User: How can a small helical binder grip a site made largely of loops, where exposed aromatic rings lie among backbone groups and charged side chains? The target is the Activator of Hsp90 ATPase homologue 1/2-like C-terminal domain-containing protein from the Bacteroidota/Chlorobiota group, and the binder is a 67-residue minibinder.

Target: MTTTDFTLTLTTKRTPMEVFNAITNVRGWWSGYYSEVIEGSTREPDDEFVFRAGDGAHYSKQKLVEVIPNKRLVWLITEAELTFVEEKHEWTGTRIIFDISEKAGNTELVFTHEGLNPDFQCFDACAPAWTQYLRNKLLPLIDNTNRMSSNC

Starting binder: NQEDEEVEAYIDWLETIIAALLKRLRRKLREGGPRSREEVEAIAAELERKLRQLADALRERARRRQQ

In silico complex, binder last:
Amino acid sequence: MTTTDFTLTLTTKRTPMEVFNAITNVRGWWSGYYSEVIEGSTREPDDEFVFRAGDGAHYSKQKLVEVIPNKRLVWLITEAELTFVEEKHEWTGTRIIFDISEKAGNTELVFTHEGLNPDFQCFDACAPAWTQYLRNKLLPLIDNTNRMSSNC
Amino acid sequence: NQEDEEVEAYIDWLETIIAALLKRLRRKLREGGPRSREEVEAIAAELERKLRQLADALRERARRRQQ
């Protein structure tokens, strides 16, 4: 059976390096909606961070298990607890994957949460939240990476 | 403004979580089975906590609209 893991594609005029650097600034984009707290390191291979959101509704721990500079990042979910579903640990063992490529003069970023599919009990909460973070936090962070706040 | 957008997103998220908890509660009440009473009590406790959080968020929204 083909799984329909959550995926979202973003396109930007910024370079793969600028996209890569923005992605590793996890505090810059995986925040701003649900009282998020991030503790740990988010830039080097084997770095680990904890993400907490929603006043205890979401806990997860990520380990950076694959880094190909300017091309790919993979975070393995090593621990998780989502208190609003029966399968509270279902994020554990899933992967957050960023793939960066160049296409027709633009940079394409494909985000995949491997394992997160509509059969997950949390999907109705998690998929919209990912879309909000990626489109409304990450993409603006990417597009403004080399800009100073005094612009405009 | 951005803080108002963040409060609205939090309210929407809480409503989604509450809906998920209600769905679980209804399923557990229909299924019964071993440990059902403990599971129902746990779901109800979490639901109560999320409802209090929603009430607080709605009061915060009302406070911001008065400014």
């Amino acid at each position: 059976m083909t799984t329909t893991d959550f995926t979202l594609t973003l396109t930007t005029k910024r370079t793969p390096m600028e996209v890569f650097n923005a992605i590793t600034n996890v505090r810059g984009w995986w925040s701003g909606y649900y009282s998020e707290v991030i503790e740990g390191s988010t830039r080097e291979p084997d770095d680990e961070f904890v993400f907490r959101a929603g006043d205890g509704a979401h806990y997860s721990k990520q380990k950076l298990v694959e880094v190909i500079p300017n091309k790919r990042l993979v975070w393995l979910i090593t621990e998780a607890e989502l208190t609003f579903v029966e399968e509270k640990h279902e994020w554990t063992g899933t992967r957050i994957i960023f793939d960066i490529s160049e296409k027709a003069g633009n940079t394409e970023l494909v985000f995949t949460h491997e394992g997160l599919n509509p059969d997950f009990q949390c999907f109705d909460a998690c998929a919209p939240a990912w879309t909000q973070y990626l489109r409304n936090k990450l993409l603006p962070l990417i597009d403004n990476t080399n800009r100073m706040s005094s612009n405009c | 403004n951005q803080e108002d957008e963040e409060v609205e997103a939090y309210i929407d998220w809480l409503e989604t979580i509450i809906a998920a908890l209600l769905k679980r509660l209804r399923r557990k009440l229909r299924e019964g089975g071993p440990r059902s009473r403990e599971e129902v009590e746990a779901i109800a406790a979490e639901l109560e906590r999320k409802l209090r959080q929603l009430a607080d968020a709605l009061r915060e929204r009302a406070r911001r609209r008065q400014q």

Advisor: It has to cover the rings while supplying partners for the polar groups. The structures and effects described here all come from computer prediction, with no binding measured.

The binder's first helix lays A9 against the target's Y33, Y10 and W13 against Y34, and I17 and L21 against F84. Binder E6 forms a salt bridge with target K137, as R27 and K28 do with target E86. From the second helix, E46 hydrogen-bonds to target T83, while R49 and K50 reach the backbone of target D55 and G54, respectively. This design is the reference until a mutant improves on it.

User: Is I17L+E46L expected to increase the binder's affinity for the target?

Advisor: No, a decrease is expected. The mutant has no reliable docked position, so its contacts are unknown. Leucine reshapes the side chain that meets target F84 and cannot replace E46's hydrogen bond to target T83, but either change could be responsible.

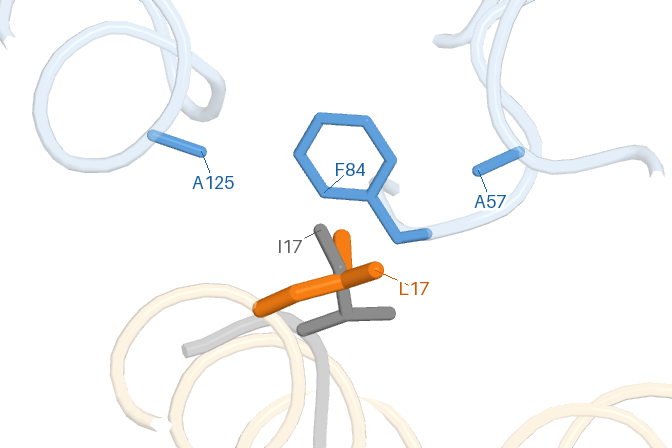
I17L is shown near target A57, F84 and A125, with the old side chain gray, the new one orange and target residues blue. The close-ups each come from a single predicted structure, whose polar contacts are dashed; only those that persist from model to model count as bonds in the text.

User: Would E46Y likely compromise the binder's hold?

Advisor: Yes, it likely would. Again the binder cannot be placed with confidence. A bulky, neutral ring may be a poor substitute for the flexible carboxylate that bonds to target T83.

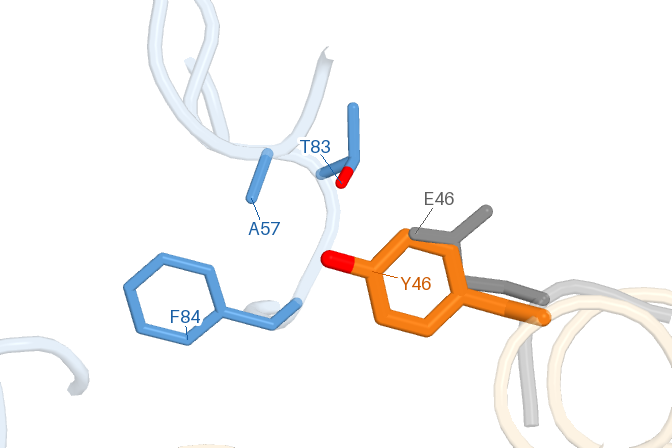
E46Y is laid onto the earlier design's pose, near target A57, T83 and F84.

User: If we swap in A20P, does the binder hold on any differently?

Advisor: Yes, it is predicted to lose hold, and its placement becomes uncertain. A20 only grazes target F84, but it sits within the first helix. Proline lacks the amide hydrogen a helix needs and may distort the binding face.

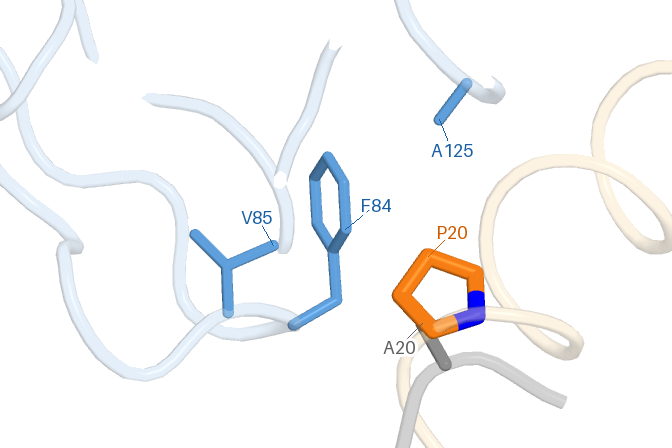
A20P is shown with target F84, V85 and A125.

User: Is A9L+R49E expected to raise affinity?

Advisor: No, lower affinity is expected, with no dependable pose to inspect. Leucine adds bulk against target Y33, while glutamate replaces a donor to the backbone of target D55 and brings like charges together. Their effects cannot be separated here.

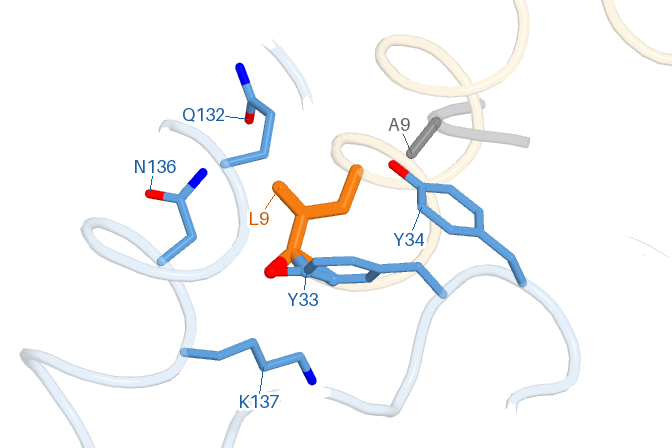
A9L is shown with target Y33, Y34, Q132, N136 and K137.

User: Would K50R be likely to weaken the hold?

Advisor: Unlikely; the predicted hold tightens greatly, and this mutant becomes the reference. Arginine keeps lysine's hydrogen bond to the backbone of target G54. Elsewhere, binder E5 gains contacts with target Y33 and N136. Arginine's broad, donor-rich tip may seat better against the loop, though the local contact alone does not explain so large a gain.

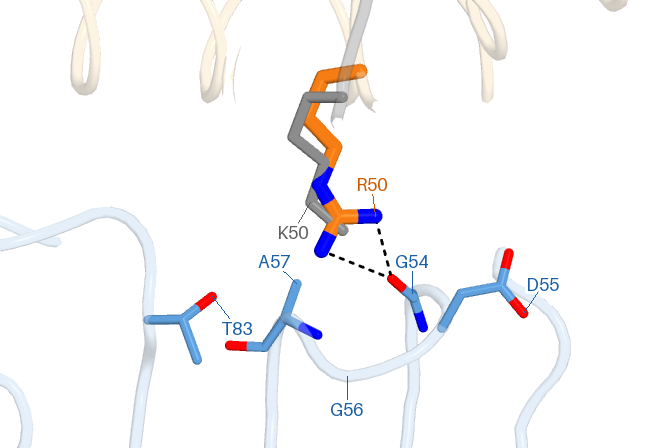
K50R is shown with target G54, D55, G56, A57 and T83.

User: With A9V swapped in, does the binder hold on differently?

Advisor: Yes, it is predicted to hold on better, so V9 joins R50 in the reference. Alanine touches only target Y33, whereas valine also reaches Y34 and Q132. Its two methyl groups appear to fill spare room beside the rings.

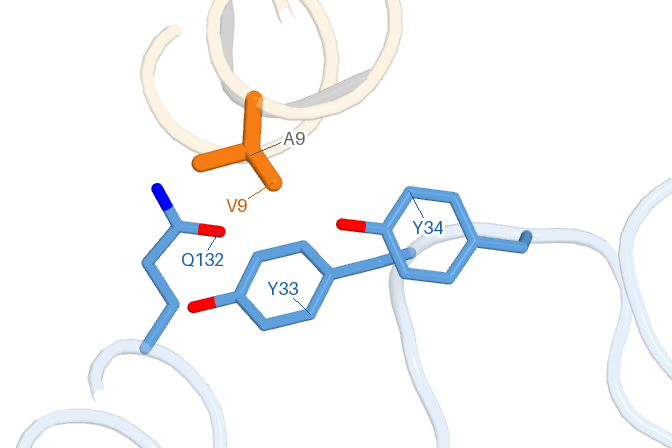
A9V is shown with target Y33, Y34 and Q132.

User: Should we expect V9L to increase affinity?

Advisor: No, a large decrease is expected. Leucine still meets target Y33 and Q132 but loses Y34. Binder E5 also parts from Y33, and A20 from target F84. The space seems to suit a compact branch, with the longer leucine perhaps nudging the helix out of place.

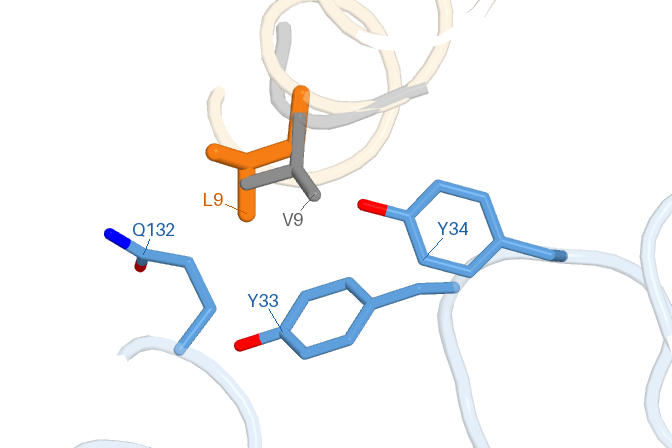
V9L is shown with target Y33, Y34 and Q132.

User: Is R24Q+E46M likely to compromise the hold?

Advisor: Yes, a weaker hold is predicted. Glutamine stays against target V85 and E86, while its backbone hydrogen-bond partner becomes F84 in place of T83. Methionine rests on target T83 without glutamate's hydrogen bond, and binder K28 loses its salt bridge to E86. Those polar losses may matter, but neither change is isolated.

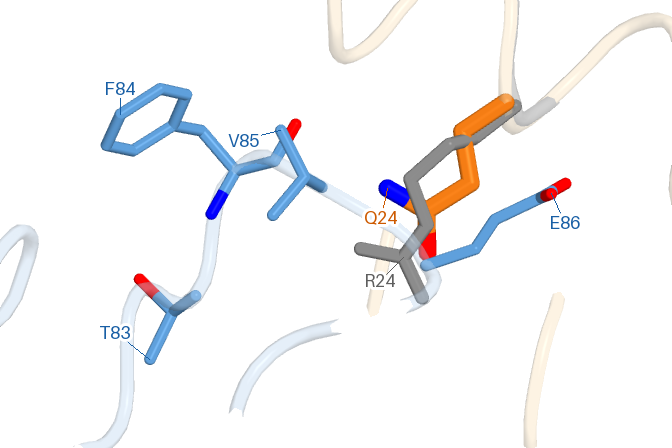
R24Q is shown with target T83, F84, V85 and E86.

User: Does the binder hold on any differently with R24I?

Advisor: Not really; the predicted hold is about the same, and the reference keeps R24. Isoleucine gives up the hydrogen bond to the backbone of target T83 but still covers V85 and E86. That suggests nonpolar contact can be enough here.

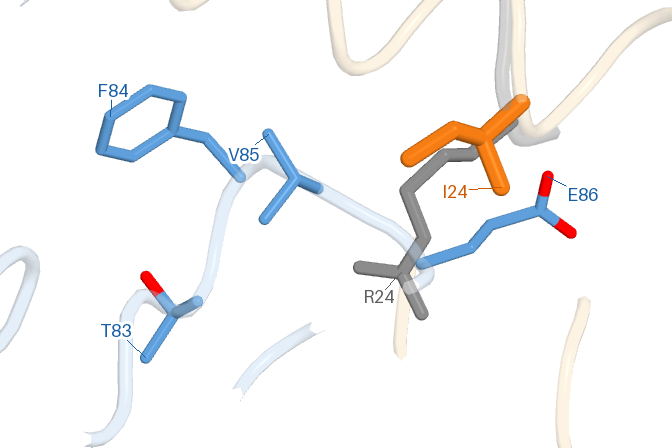
R24I is shown with target T83, F84, V85 and E86.

User: Is E46D+R50Q expected to improve affinity?

Advisor: No, it is expected to fall sharply. In the reference, E46 bonds to target T83, and R50 to the backbone of both G54 and D55. The shorter aspartate hardly reaches T83, and glutamine only brushes G54 and A57. Reach probably matters on the second helix, although each change's share is unknown.

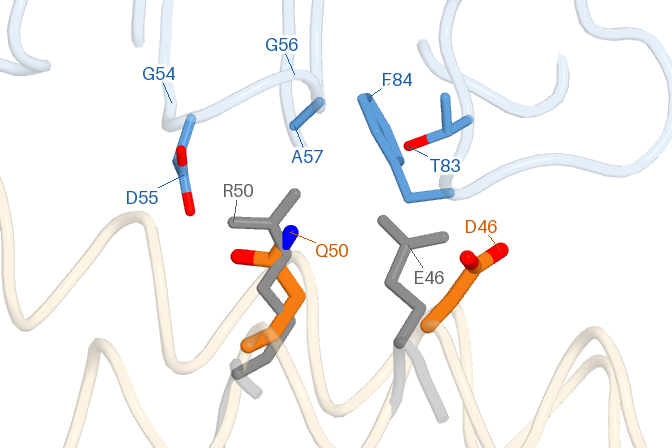
R50Q and E46D are shown with target G54, D55, G56, A57, T83 and F84.

User: Would R49K likely loosen the hold?

Advisor: Unlikely; the hold probably stays the same, and R49 is retained. In the current reference, that arginine has no consistent partner. Lysine gains a salt bridge and a backbone hydrogen bond with target D55, while binder A20 slips off target F84. Exposed charge pairs compete with water, which may be why this one brings no net benefit.

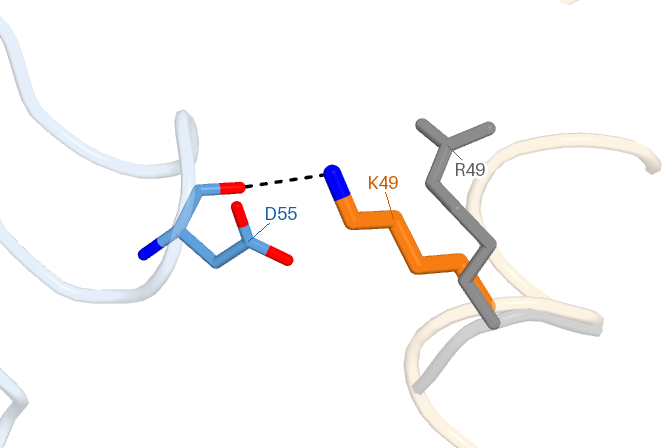
R49K is shown with target D55.

User: If we swap in L21D, does the hold change?

Advisor: Yes, the binder is predicted to lose hold. Aspartate still lies against target F84, but a carboxylate is a poor partner for a phenyl ring and is costly to shield from water. Binder R24 gains contacts, while E46 loses its bond to target T83 and R50 its bond to D55.

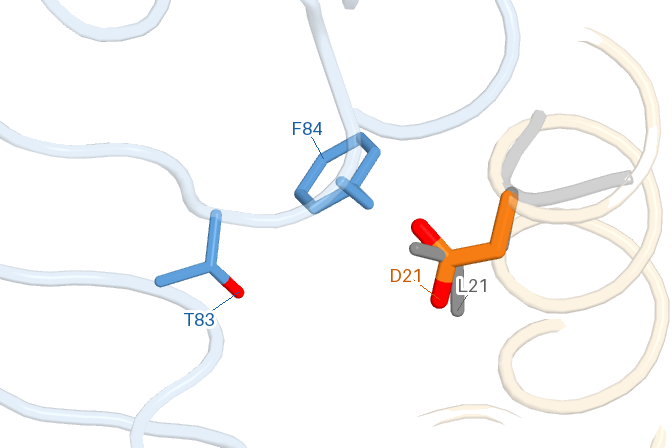
L21D is shown with target T83 and F84.

User: Is higher affinity expected from E6D+E46Y?

Advisor: No, much lower affinity is expected. Aspartate preserves the contact with target Y33 and the salt bridge to K137. Tyrosine bonds to the backbone of target G54 instead of to T83, and binder E5 loses Y33 and N136. E46Y's earlier result makes it a suspect, but E6D may contribute.

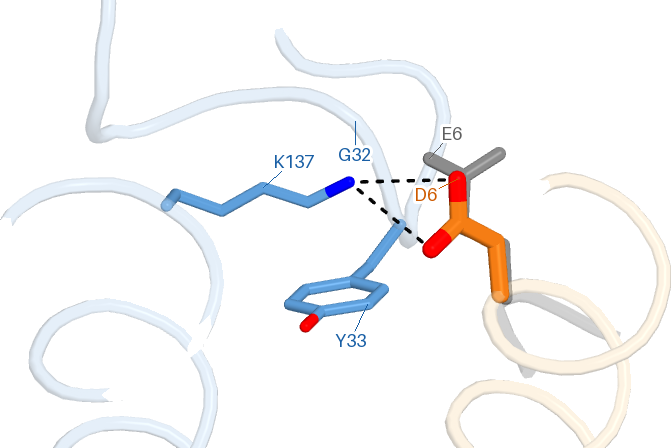
E6D is shown with target G32, Y33 and K137.

User: Would Y10D be likely to compromise the hold?

Advisor: Yes, the predicted hold is far weaker. Tyrosine lies against target Y34, whereas aspartate makes only glancing contact with Y33 and Y34. Binder E46 also loses target T83, and a new salt bridge from R49 to target D55 does not compensate. Covering Y34 with a broad ring appears important.

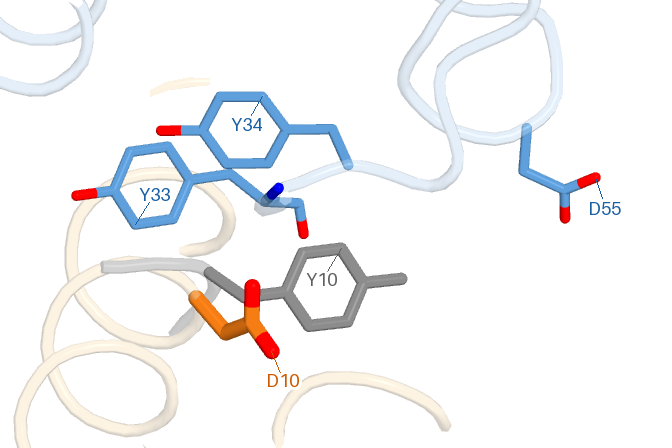
Y10D is shown with target Y33, Y34 and D55.

User: Does swapping in A20G alter the hold?

Advisor: Yes, the modelled hold weakens. In this reference, alanine's methyl group rests on target F84. Glycine scarcely touches the ring, though binder R24 moves against it. As with proline, poorer helix formation may be part of the cost.

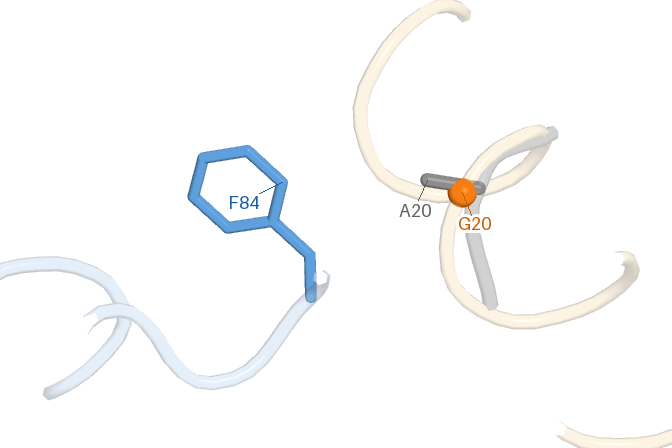
A20G is shown with target F84.

User: Is I17F expected to increase affinity?

Advisor: No, a large drop is expected. Isoleucine contacts target F84, while phenylalanine also reaches Y34, A57 and A125. Binder W13 picks up new neighbors too, but E5 loses target Y33 and N136. The larger ring may force the interface to rearrange, so that touching more residues comes with a poorer fit.

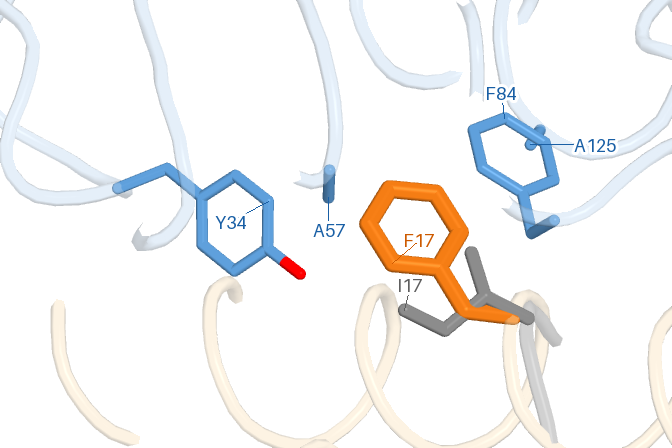
I17F is shown with target Y34, A57, F84 and A125.

User: Would A20I+Q53N likely compromise the hold?

Advisor: Unlikely; the hold would probably tighten, and both changes enter the reference. Isoleucine puts a larger nonpolar group against target F84, and asparagine keeps glutamine's hydrogen bond to target D55. Binder R24 shifts its backbone bond from T83 to F84 and leans on that ring, while E5 lets go of target Y33. Fuller coverage of F84 is a plausible cause, but the gain belongs to the pair.

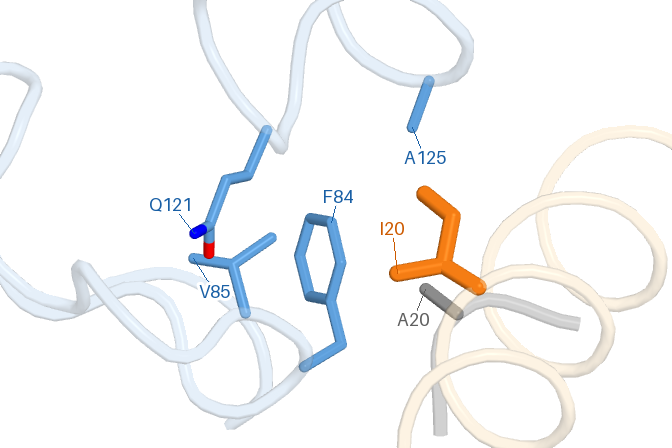
A20I is shown with target F84, V85, Q121 and A125.

User: If we swap in R27K+A42E, does the binder hold on any differently?

Advisor: Not really; the prediction is about the same, so neither change is kept. Lysine loses arginine's salt bridge and only skims target E86. Position 42, previously without a steady partner, now just reaches target K88. Both may be peripheral, or their effects may cancel.

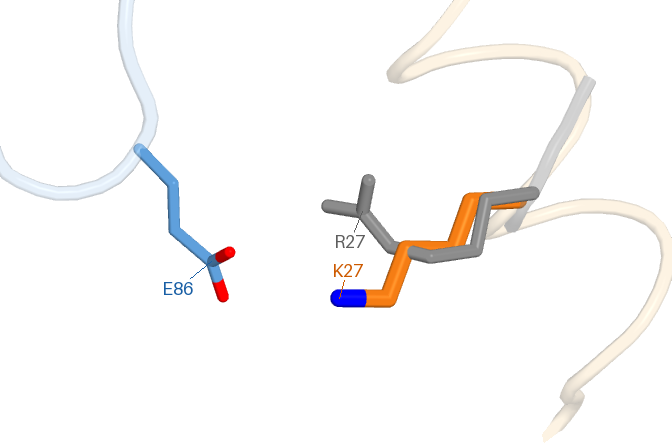
R27K is shown with target E86.

User: Which design comes out best overall?

Advisor: The one carrying A9V+A20I+K50R+Q53N. It is predicted to bind far better than the starting design, with a confidently modelled interface.

Final binder: NQEDEEVEVYIDWLETIIAILLKRLRRKLREGGPRSREEVEAIAAELERRLRNLADALRERARRRQQ

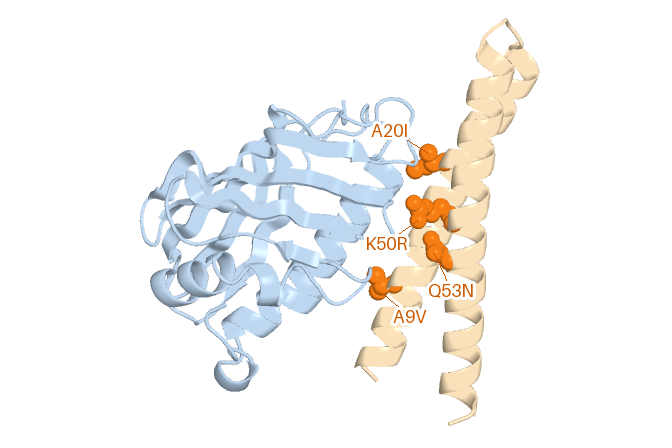
The whole final complex is shown with the target pale blue, the binder pale orange and the side chains that differ from the start as orange spheres.

User: What does this target want from a binder?

Advisor: The predictions favor a closely fitted nonpolar face on the first helix. Against the target's Y33 and Y34, that means a compact valine at binder position 9 and an aromatic ring at 10, with W13 alongside, although W13 itself is never varied. Around target F84, they favor aliphatic side chains: I17, L21 and, with credit shared with N53, I20.

On the second helix, they favor long polar side chains, namely arginine at 50 for the backbone of target G54 and D55, and glutamate at 46 for T83. Every mutant replacing E46 fares worse, though only tyrosine is tried alone. Binder positions 24 and 49, and perhaps 27, look more tolerant.

The predictions argue against oversized residues at 9 and 17, aspartate facing the target's rings at 10 or 21, and proline or glycine at 20. Extra contacts and salt bridges do not by themselves improve predicted binding; what seems to count is covering the rings while keeping the second helix bonded to the target's loops.